The target is a TrkA C-terminal domain-containing protein from Alkalibacterium.

Target sequence: MLQKKIHQIPKVFEGEVIEFEVSVEPDSDLDGMMARYLRLPYGSKLVKVRRHNNEFIPHQDTVFWSGDELFFTADSGFVSEVKKQLDKLN

Starting nanobody sequence, numbered sequentially along the chain: EVQLVESGGGQVETGGSLRLSCQASGSSISLWRVAWFRQRPGKEREFVATISPDGSSTTYGSSVKGRFTISRDNAKSTVYLQMNSLKPEDTAVYYCYADYGPYPSWGQGTQVTVSS

Predicted structure:
Amino acid sequence: MLQKKIHQIPKVFEGEVIEFEVSVEPDSDLDGMMARYLRLPYGSKLVKVRRHNNEFIPHQDTVFWSGDELFFTADSGFVSEVKKQLDKLN
Amino acid sequence: EVQLVESGGGQVETGGSLRLSCQASGSSISLWRVAWFRQRPGKEREFVATISPDGSSTTYGSSVKGRFTISRDNAKSTVYLQMNSLKPEDTAVYYCYADYGPYPSWGQGTQVTVSS
């Protein structure tokens, strides 16, 4: 389900940035997804992955697996939309 | 560095079976998670199956569950995909993928064609 489109806000005019994490659930749509196929609203980023006690910056060819912790940042105005999109995949 | 080479692809009739192999070289893959992905004509590459490093956990994409079986032989650094009850929709290039923390590796792919 698509949320209402948010008018684009240039990066240089950003409010507070919120950090949060999502654990990849077994057999979810995130489980086995390549990072290049994860579409996030403007103002959000996936900044790192924690896997097997290691943290790394994902590349577009990185595959997510159940048990991975995905760390995101989002501008405060977009956090609800980003979390909704992630909830549908997880 | 791990290099992956797929084999076992080919043409088969609907209802038939094929067994794909993924052989690793350069380093042992015994600590690596291995997976099969496929790219059907006109589609994005999609998950097929994965197996944990020790072989104790397997997961399958919904379209292949019950028909495909992933397995591994760590002594030979080889992972297999047994594909049974093949359908035309299974026609795709099949790719082997392996990772160990931040270190992914992809094979070059092997073609599977399922005819009516």

No experimental measurements are used here, and all structures and binding effects are computational predictions.

## Design 1: Lysine at 97

Relative to the starting parent sequence, editing tyrosine 97 to lysine probably weakens binding. In the binder's CDR3 loop, Tyr97 rests against the target's Val63 and Trp65 and hydrogen-bonds to the Val63 backbone. The variant has no reliable pose, but a charged side chain seems a poor match for this hydrophobic surface.

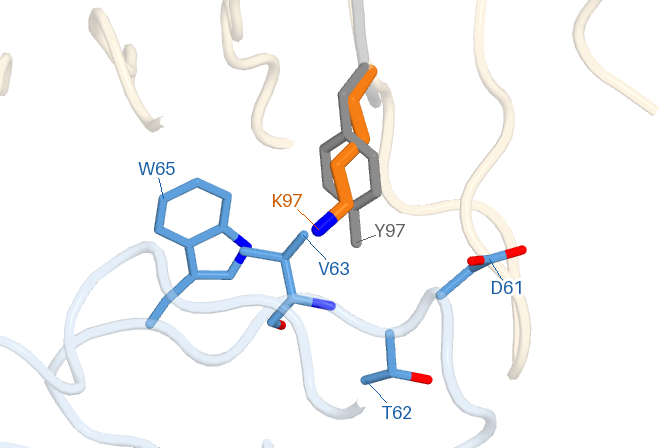
Tyrosine 97 (gray) to lysine (orange), overlaid on the parent pose, with target residues including Val63 and Trp65 in blue. In every panel, a dashed line is a polar contact in that particular model; a bond that most other predictions lack is treated as absent in the text.

## Design 2: Tryptophan at 97, arginine at 101

The predicted verdict on tyrosine 97 to tryptophan with glycine 101 to arginine is reduced binding. The binder's Gly101 only grazes the target's Arg51 and Phe56, and the variant cannot be placed confidently. Tryptophan may crowd the tyrosine's site, or the new arginine may repel Arg51.

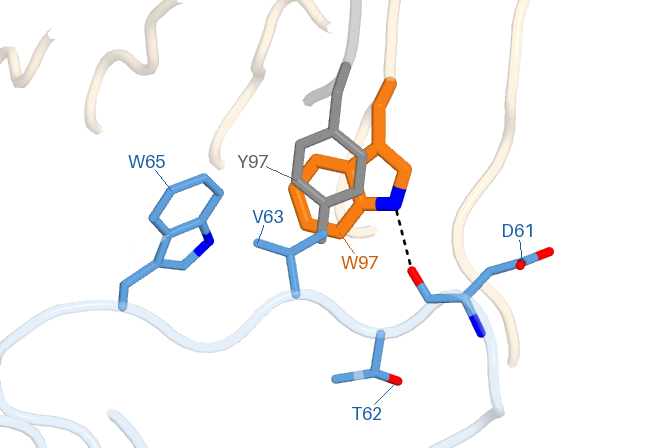
Tyrosine 97 to tryptophan, with the target's Val63 and Trp65.

## Design 3: Methionine at 34, aspartate at 103

Our calculations indicate that valine 34 to methionine with tyrosine 103 to aspartate disfavors complex formation. Neither original residue, in CDR1 and CDR3 respectively, steadily touches the target, and the variant's pose is uncertain. The contacts do not explain this result.

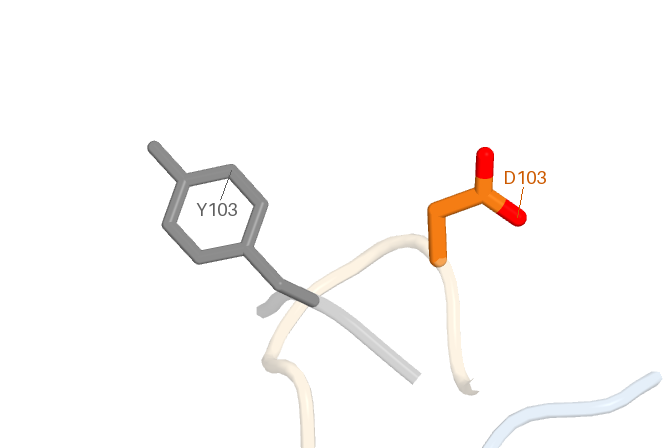
Tyrosine 103 to aspartate, overlaid on the parent pose, with no target residue near enough to draw.

## Design 4: Leucine at 33, glutamate at 97

All told, the variant with arginine 33 to leucine and tyrosine 97 to glutamate is predicted to bind more weakly. Both original residues lie against the target's Trp65, Arg33 reaching it from CDR1. No dependable pose emerges. Burying a carboxylate beside the target's Val63 could be costly, although either edit may be responsible.

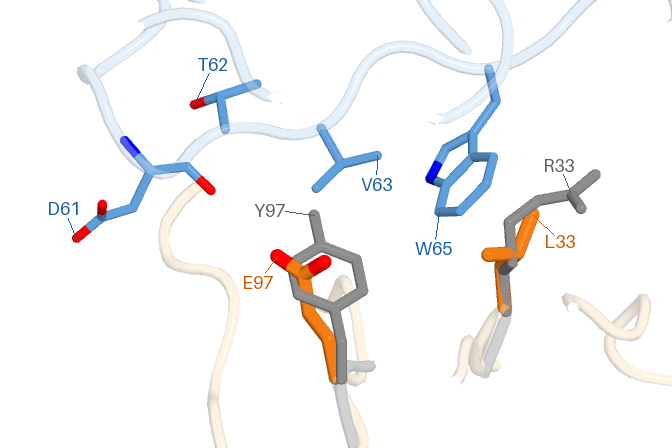
Arginine 33 to leucine and tyrosine 97 to glutamate, overlaid on the parent pose, with the target's Val63 and Trp65.

## Design 5: Threonine at 33

Relative to the parent sequence, editing arginine 33 to threonine probably weakens binding. The variant's placement is unresolved, but this single edit suggests that arginine itself contributes. Its long, positively charged side chain can lie along an aromatic ring such as the target's Trp65, which short threonine may struggle to reach.

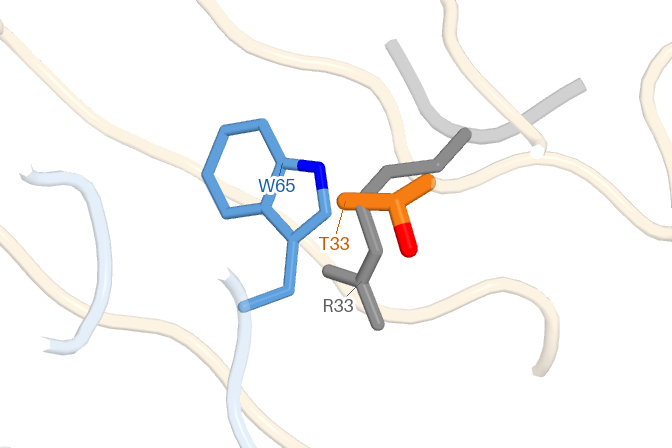
Arginine 33 to threonine, with the target's Trp65.

## Design 6: Leucine at 33, asparagine at 101

The computed verdict on arginine 33 to leucine with glycine 101 to asparagine is reduced binding. The pair replaces a partner of the target's Trp65 and adds a polar side chain near its Arg51 and Phe56. Without a trustworthy pose or separate variants, the effects cannot be disentangled.

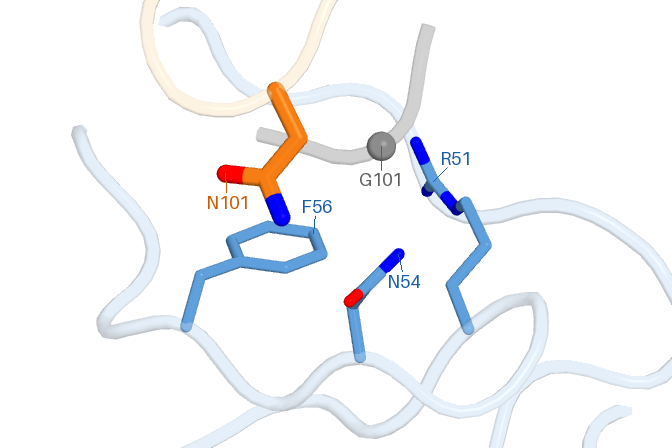
Glycine 101 to asparagine, overlaid on the parent pose, with the target's Arg51, Asn54 and Phe56.

## Design 7: Methionine at 97, glutamate at 102

Our calculations indicate that tyrosine 97 to methionine with proline 102 to glutamate favors complex formation. Met97 keeps hydrophobic contact with the target's Val63 and Trp65 but gives up the tyrosine's hydrogen bond. Glu102 meets the target's Phe56, as proline did, and its backbone now hydrogen-bonds to the target's His59. Elsewhere, the binder's Trp106 leaves the target's Met34.

Unlike proline, glutamate has a backbone NH and permits more loop conformations, which may help, though neither edit is isolated. Both are carried into the new parent sequence.

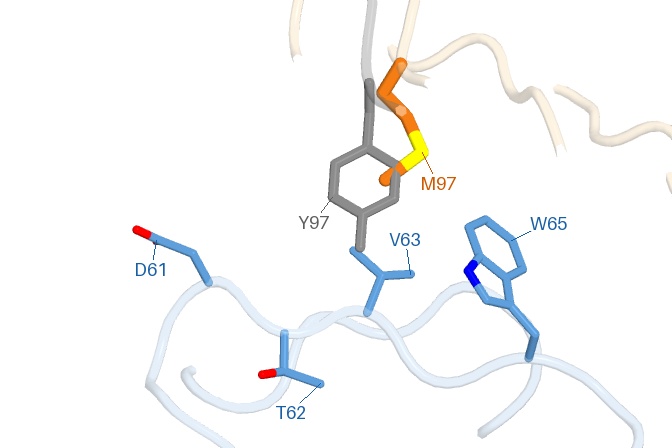
Tyrosine 97 to methionine, with the target's Val63 and Trp65.

## Design 8: Proline at 50

All told, the threonine 50 to proline variant is expected to bind much more weakly. Thr50, in the binder's CDR2, touches the target's Trp65, whereas the variant has no convincing pose. Proline may distort the local backbone that positions this contact.

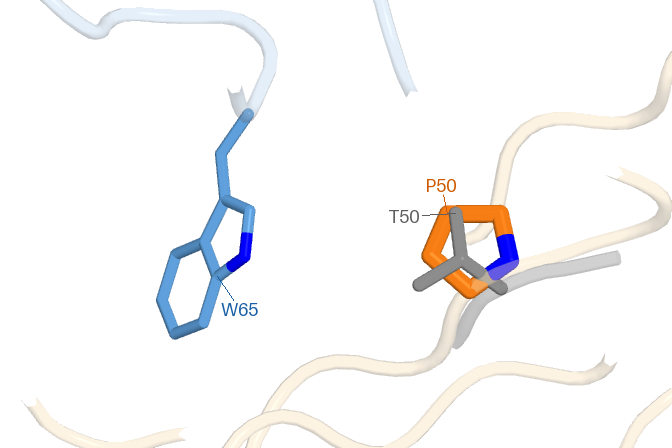
Threonine 50 to proline, with the target's Trp65.

## Design 9: Isoleucine at 104

Relative to the parent sequence, editing proline 104 to isoleucine probably strengthens binding. Proline only brushes the target's Asp61, whereas Ile104 settles against the target's Thr62, plausibly because its branched hydrocarbon extends farther from CDR3. The binder's Trp106 regains the target's Met34, although Met97 loses contact with Trp65 and Gly101 loses a backbone hydrogen bond to Arg51. Ile104 joins the parent sequence.

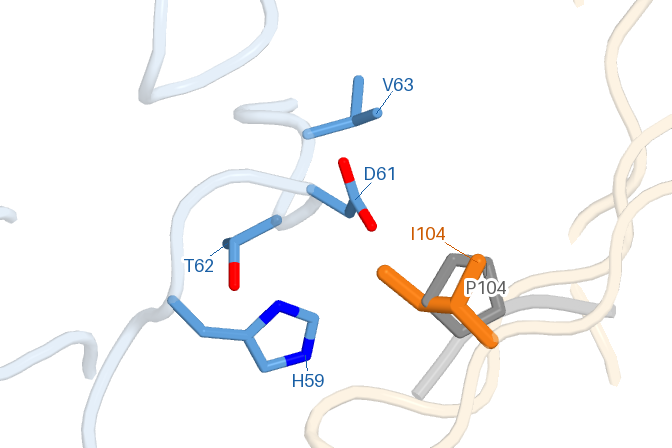
Proline 104 to isoleucine, with the target's His59, Asp61 and Thr62.

## Design 10: Alanine at 101, aspartate at 102

The predicted verdict on glycine 101 to alanine with glutamate 102 to aspartate is sharply reduced binding. Both positions lie near the target's Phe56, and the variant cannot be positioned reliably. Aspartate keeps the charge but may be too short to preserve the contact with that ring; an effect of alanine cannot be excluded.

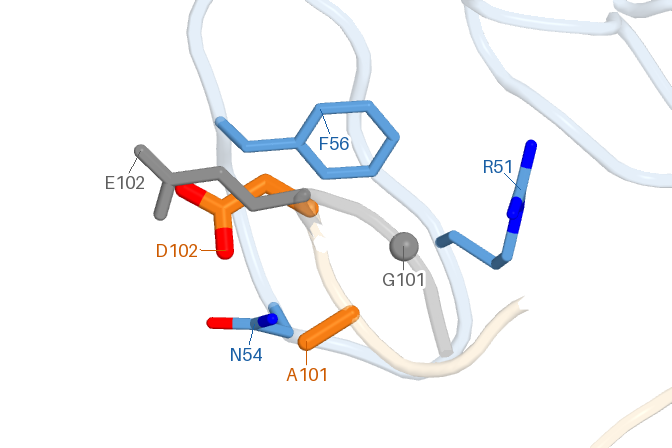
Glycine 101 to alanine and glutamate 102 to aspartate, overlaid on the parent pose, with the target's Arg51, Asn54 and Phe56.

## Design 11: Leucine at 33, arginine at 101

Our calculations indicate that arginine 33 to leucine with glycine 101 to arginine strongly disfavors complex formation. The pose is again uncertain. The pair removes a positive charge beside the target's Trp65, where it may be useful, and adds one near the target's Arg51, where it may be repelled.

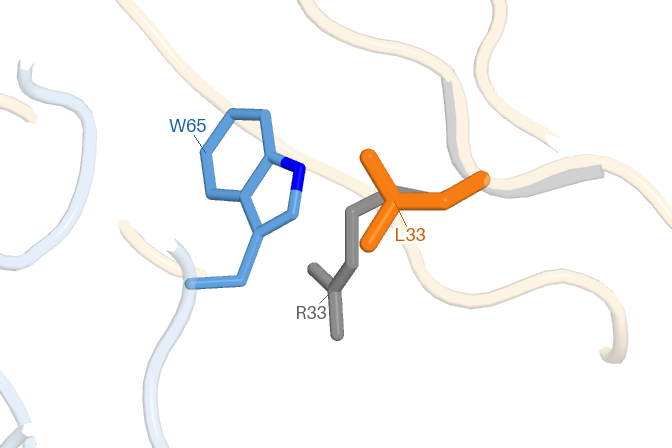
Arginine 33 to leucine, overlaid on the parent pose, with the target's Trp65.

## Design 12: Tyrosine at 97, threonine at 101

All told, the variant with methionine 97 to tyrosine and glycine 101 to threonine is predicted to bind much more strongly. Where methionine touched only the target's Val63, tyrosine also reaches Trp65 and restores the hydrogen bond to the Val63 backbone. Thr101 turns a glancing approach into contact with the target's Asn54 and a backbone hydrogen bond to its Arg51.

Elsewhere, the binder's Arg45 gains side-chain contact and a backbone hydrogen bond with the target's Tyr37, and Ile104 reaches the target's His59. The fit seems to tighten broadly, and the credit cannot be divided. Both edits enter the parent sequence.

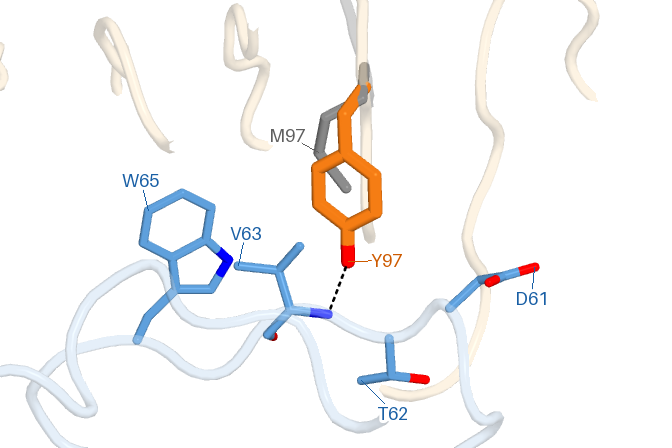
Methionine 97 to tyrosine, with the target's Val63 and Trp65.

## Design 13: Leucine at 33, glutamine at 102

Relative to the parent sequence, the variant with arginine 33 to leucine and glutamate 102 to glutamine probably binds far worse. Yet Leu33 still touches the target's Trp65, and Gln102 its Phe56, so the contacts leave the result unexplained. Both edits remove a charge, which may matter even where packing survives.

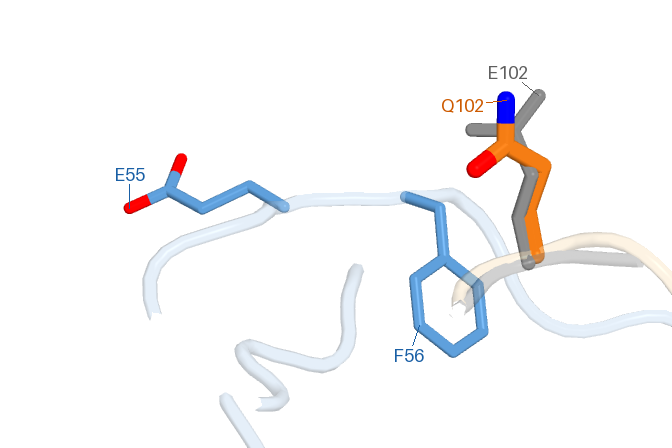
Glutamate 102 to glutamine, with the target's Glu55 and Phe56.

## Design 14: Lysine at 33, serine at 99

The computed verdict on arginine 33 to lysine with aspartate 99 to serine is greatly reduced binding. Lys33 stays against the target's Trp65. In CDR3, Ser99 keeps the aspartate's hydrogen bond to Trp65 but loses its salt bridge with the target's Arg51. The binder's Arg45 and Ile104 also cease to rest against the target's Tyr37 and Thr62, respectively. The missing salt bridge is a plausible cause, though lysine may contribute.

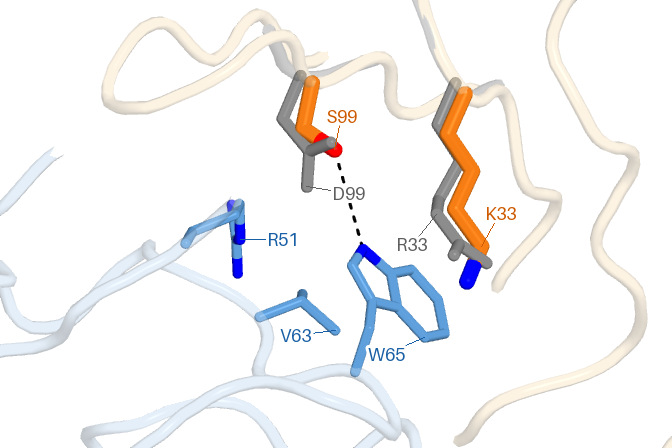
Arginine 33 to lysine and aspartate 99 to serine, with the target's Arg51, Val63 and Trp65.

## Design 15: Glycine at 97

Our calculations indicate that tyrosine 97 to glycine strongly disfavors complex formation. No credible pose results. Glycine offers neither the ring that covers the target's Val63 and Trp65 nor the hydrogen-bonding hydroxyl, and presumably leaves a gap in the interface.

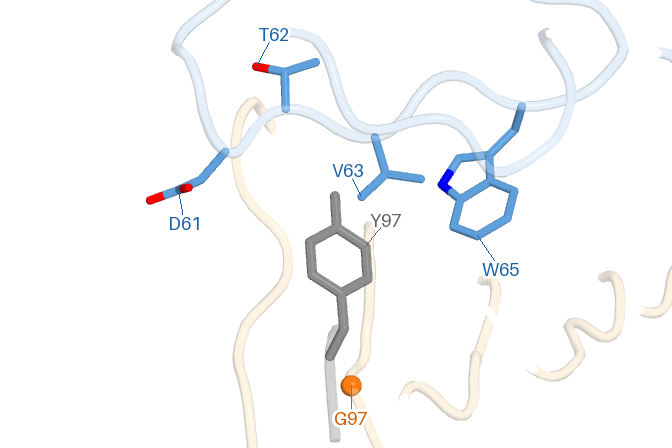
Tyrosine 97 to glycine, with the target's Val63 and Trp65.

## Design 16: Asparagine at 104

All told, the isoleucine 104 to asparagine variant is predicted to bind more weakly. Ile104 nestles against the target's His59, Asp61 and Thr62, whereas Asn104 only skims the latter two. Although these loop residues are polar, they appear to reward close hydrocarbon packing more than an amide.

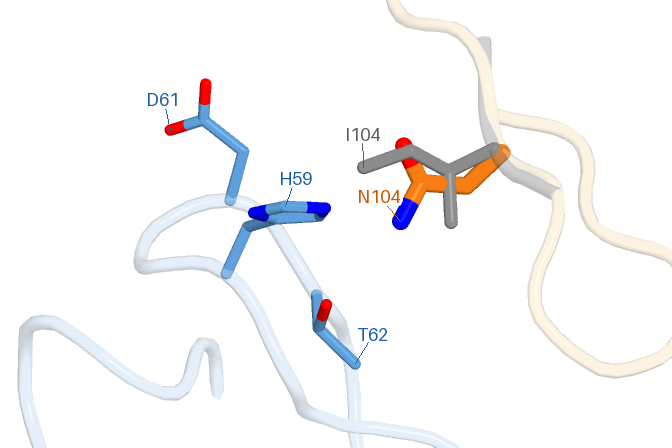
Isoleucine 104 to asparagine, with the target's His59, Asp61 and Thr62.

## What the target wants

Design 12 is the best overall, with a confidently modelled interface and far better predicted binding than the start. Its net edits are glycine 101 to threonine, proline 102 to glutamate and proline 104 to isoleucine.

Final sequence: EVQLVESGGGQVETGGSLRLSCQASGSSISLWRVAWFRQRPGKEREFVATISPDGSSTTYGSSVKGRFTISRDNAKSTVYLQMNSLKPEDTAVYYCYADYTEYISWGQGTQVTVSS

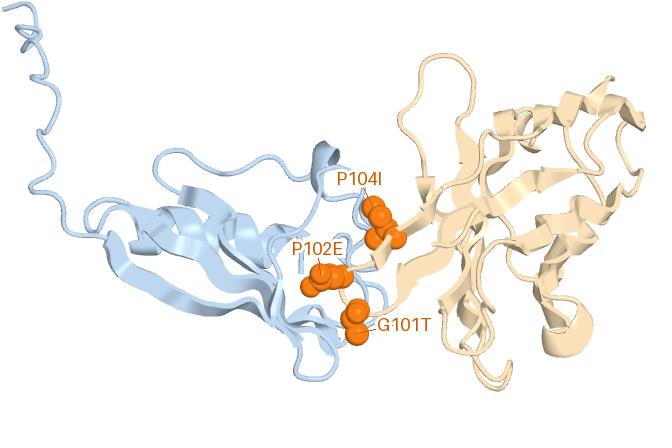
The final complex, with the target pale blue, the binder pale orange and the side chains that differ from the start as orange spheres.

The predictions favor a binder that encloses the target's Trp65 and Val63. Tyrosine suits binder position 97, supplying both a ring and a hydrogen bond, while Arg33, Ala35, Phe37, Phe47 and Thr50 line the same patch. The framework, unedited throughout, extends the interface: Glu44 forms a salt bridge with the target's Arg39, Arg45 meets its Met34 and Tyr37, and Trp106 touches its Met34 and Val63.

Along CDR3, the predictions favor an acidic residue at 99 opposite the target's Arg51, threonine at 101 beside Asn54, glutamate at 102 against Phe56, and a branched hydrophobic residue at 104 against His59, Asp61 and Thr62. The preferences at 99, 101 and 102 are less certain because they rest on paired edits.

The predictions argue against a charge or glycine at 97, proline at 50 and asparagine at 104. They also discourage replacing Arg33, since every variant that does so fares worse, although only threonine is tested alone.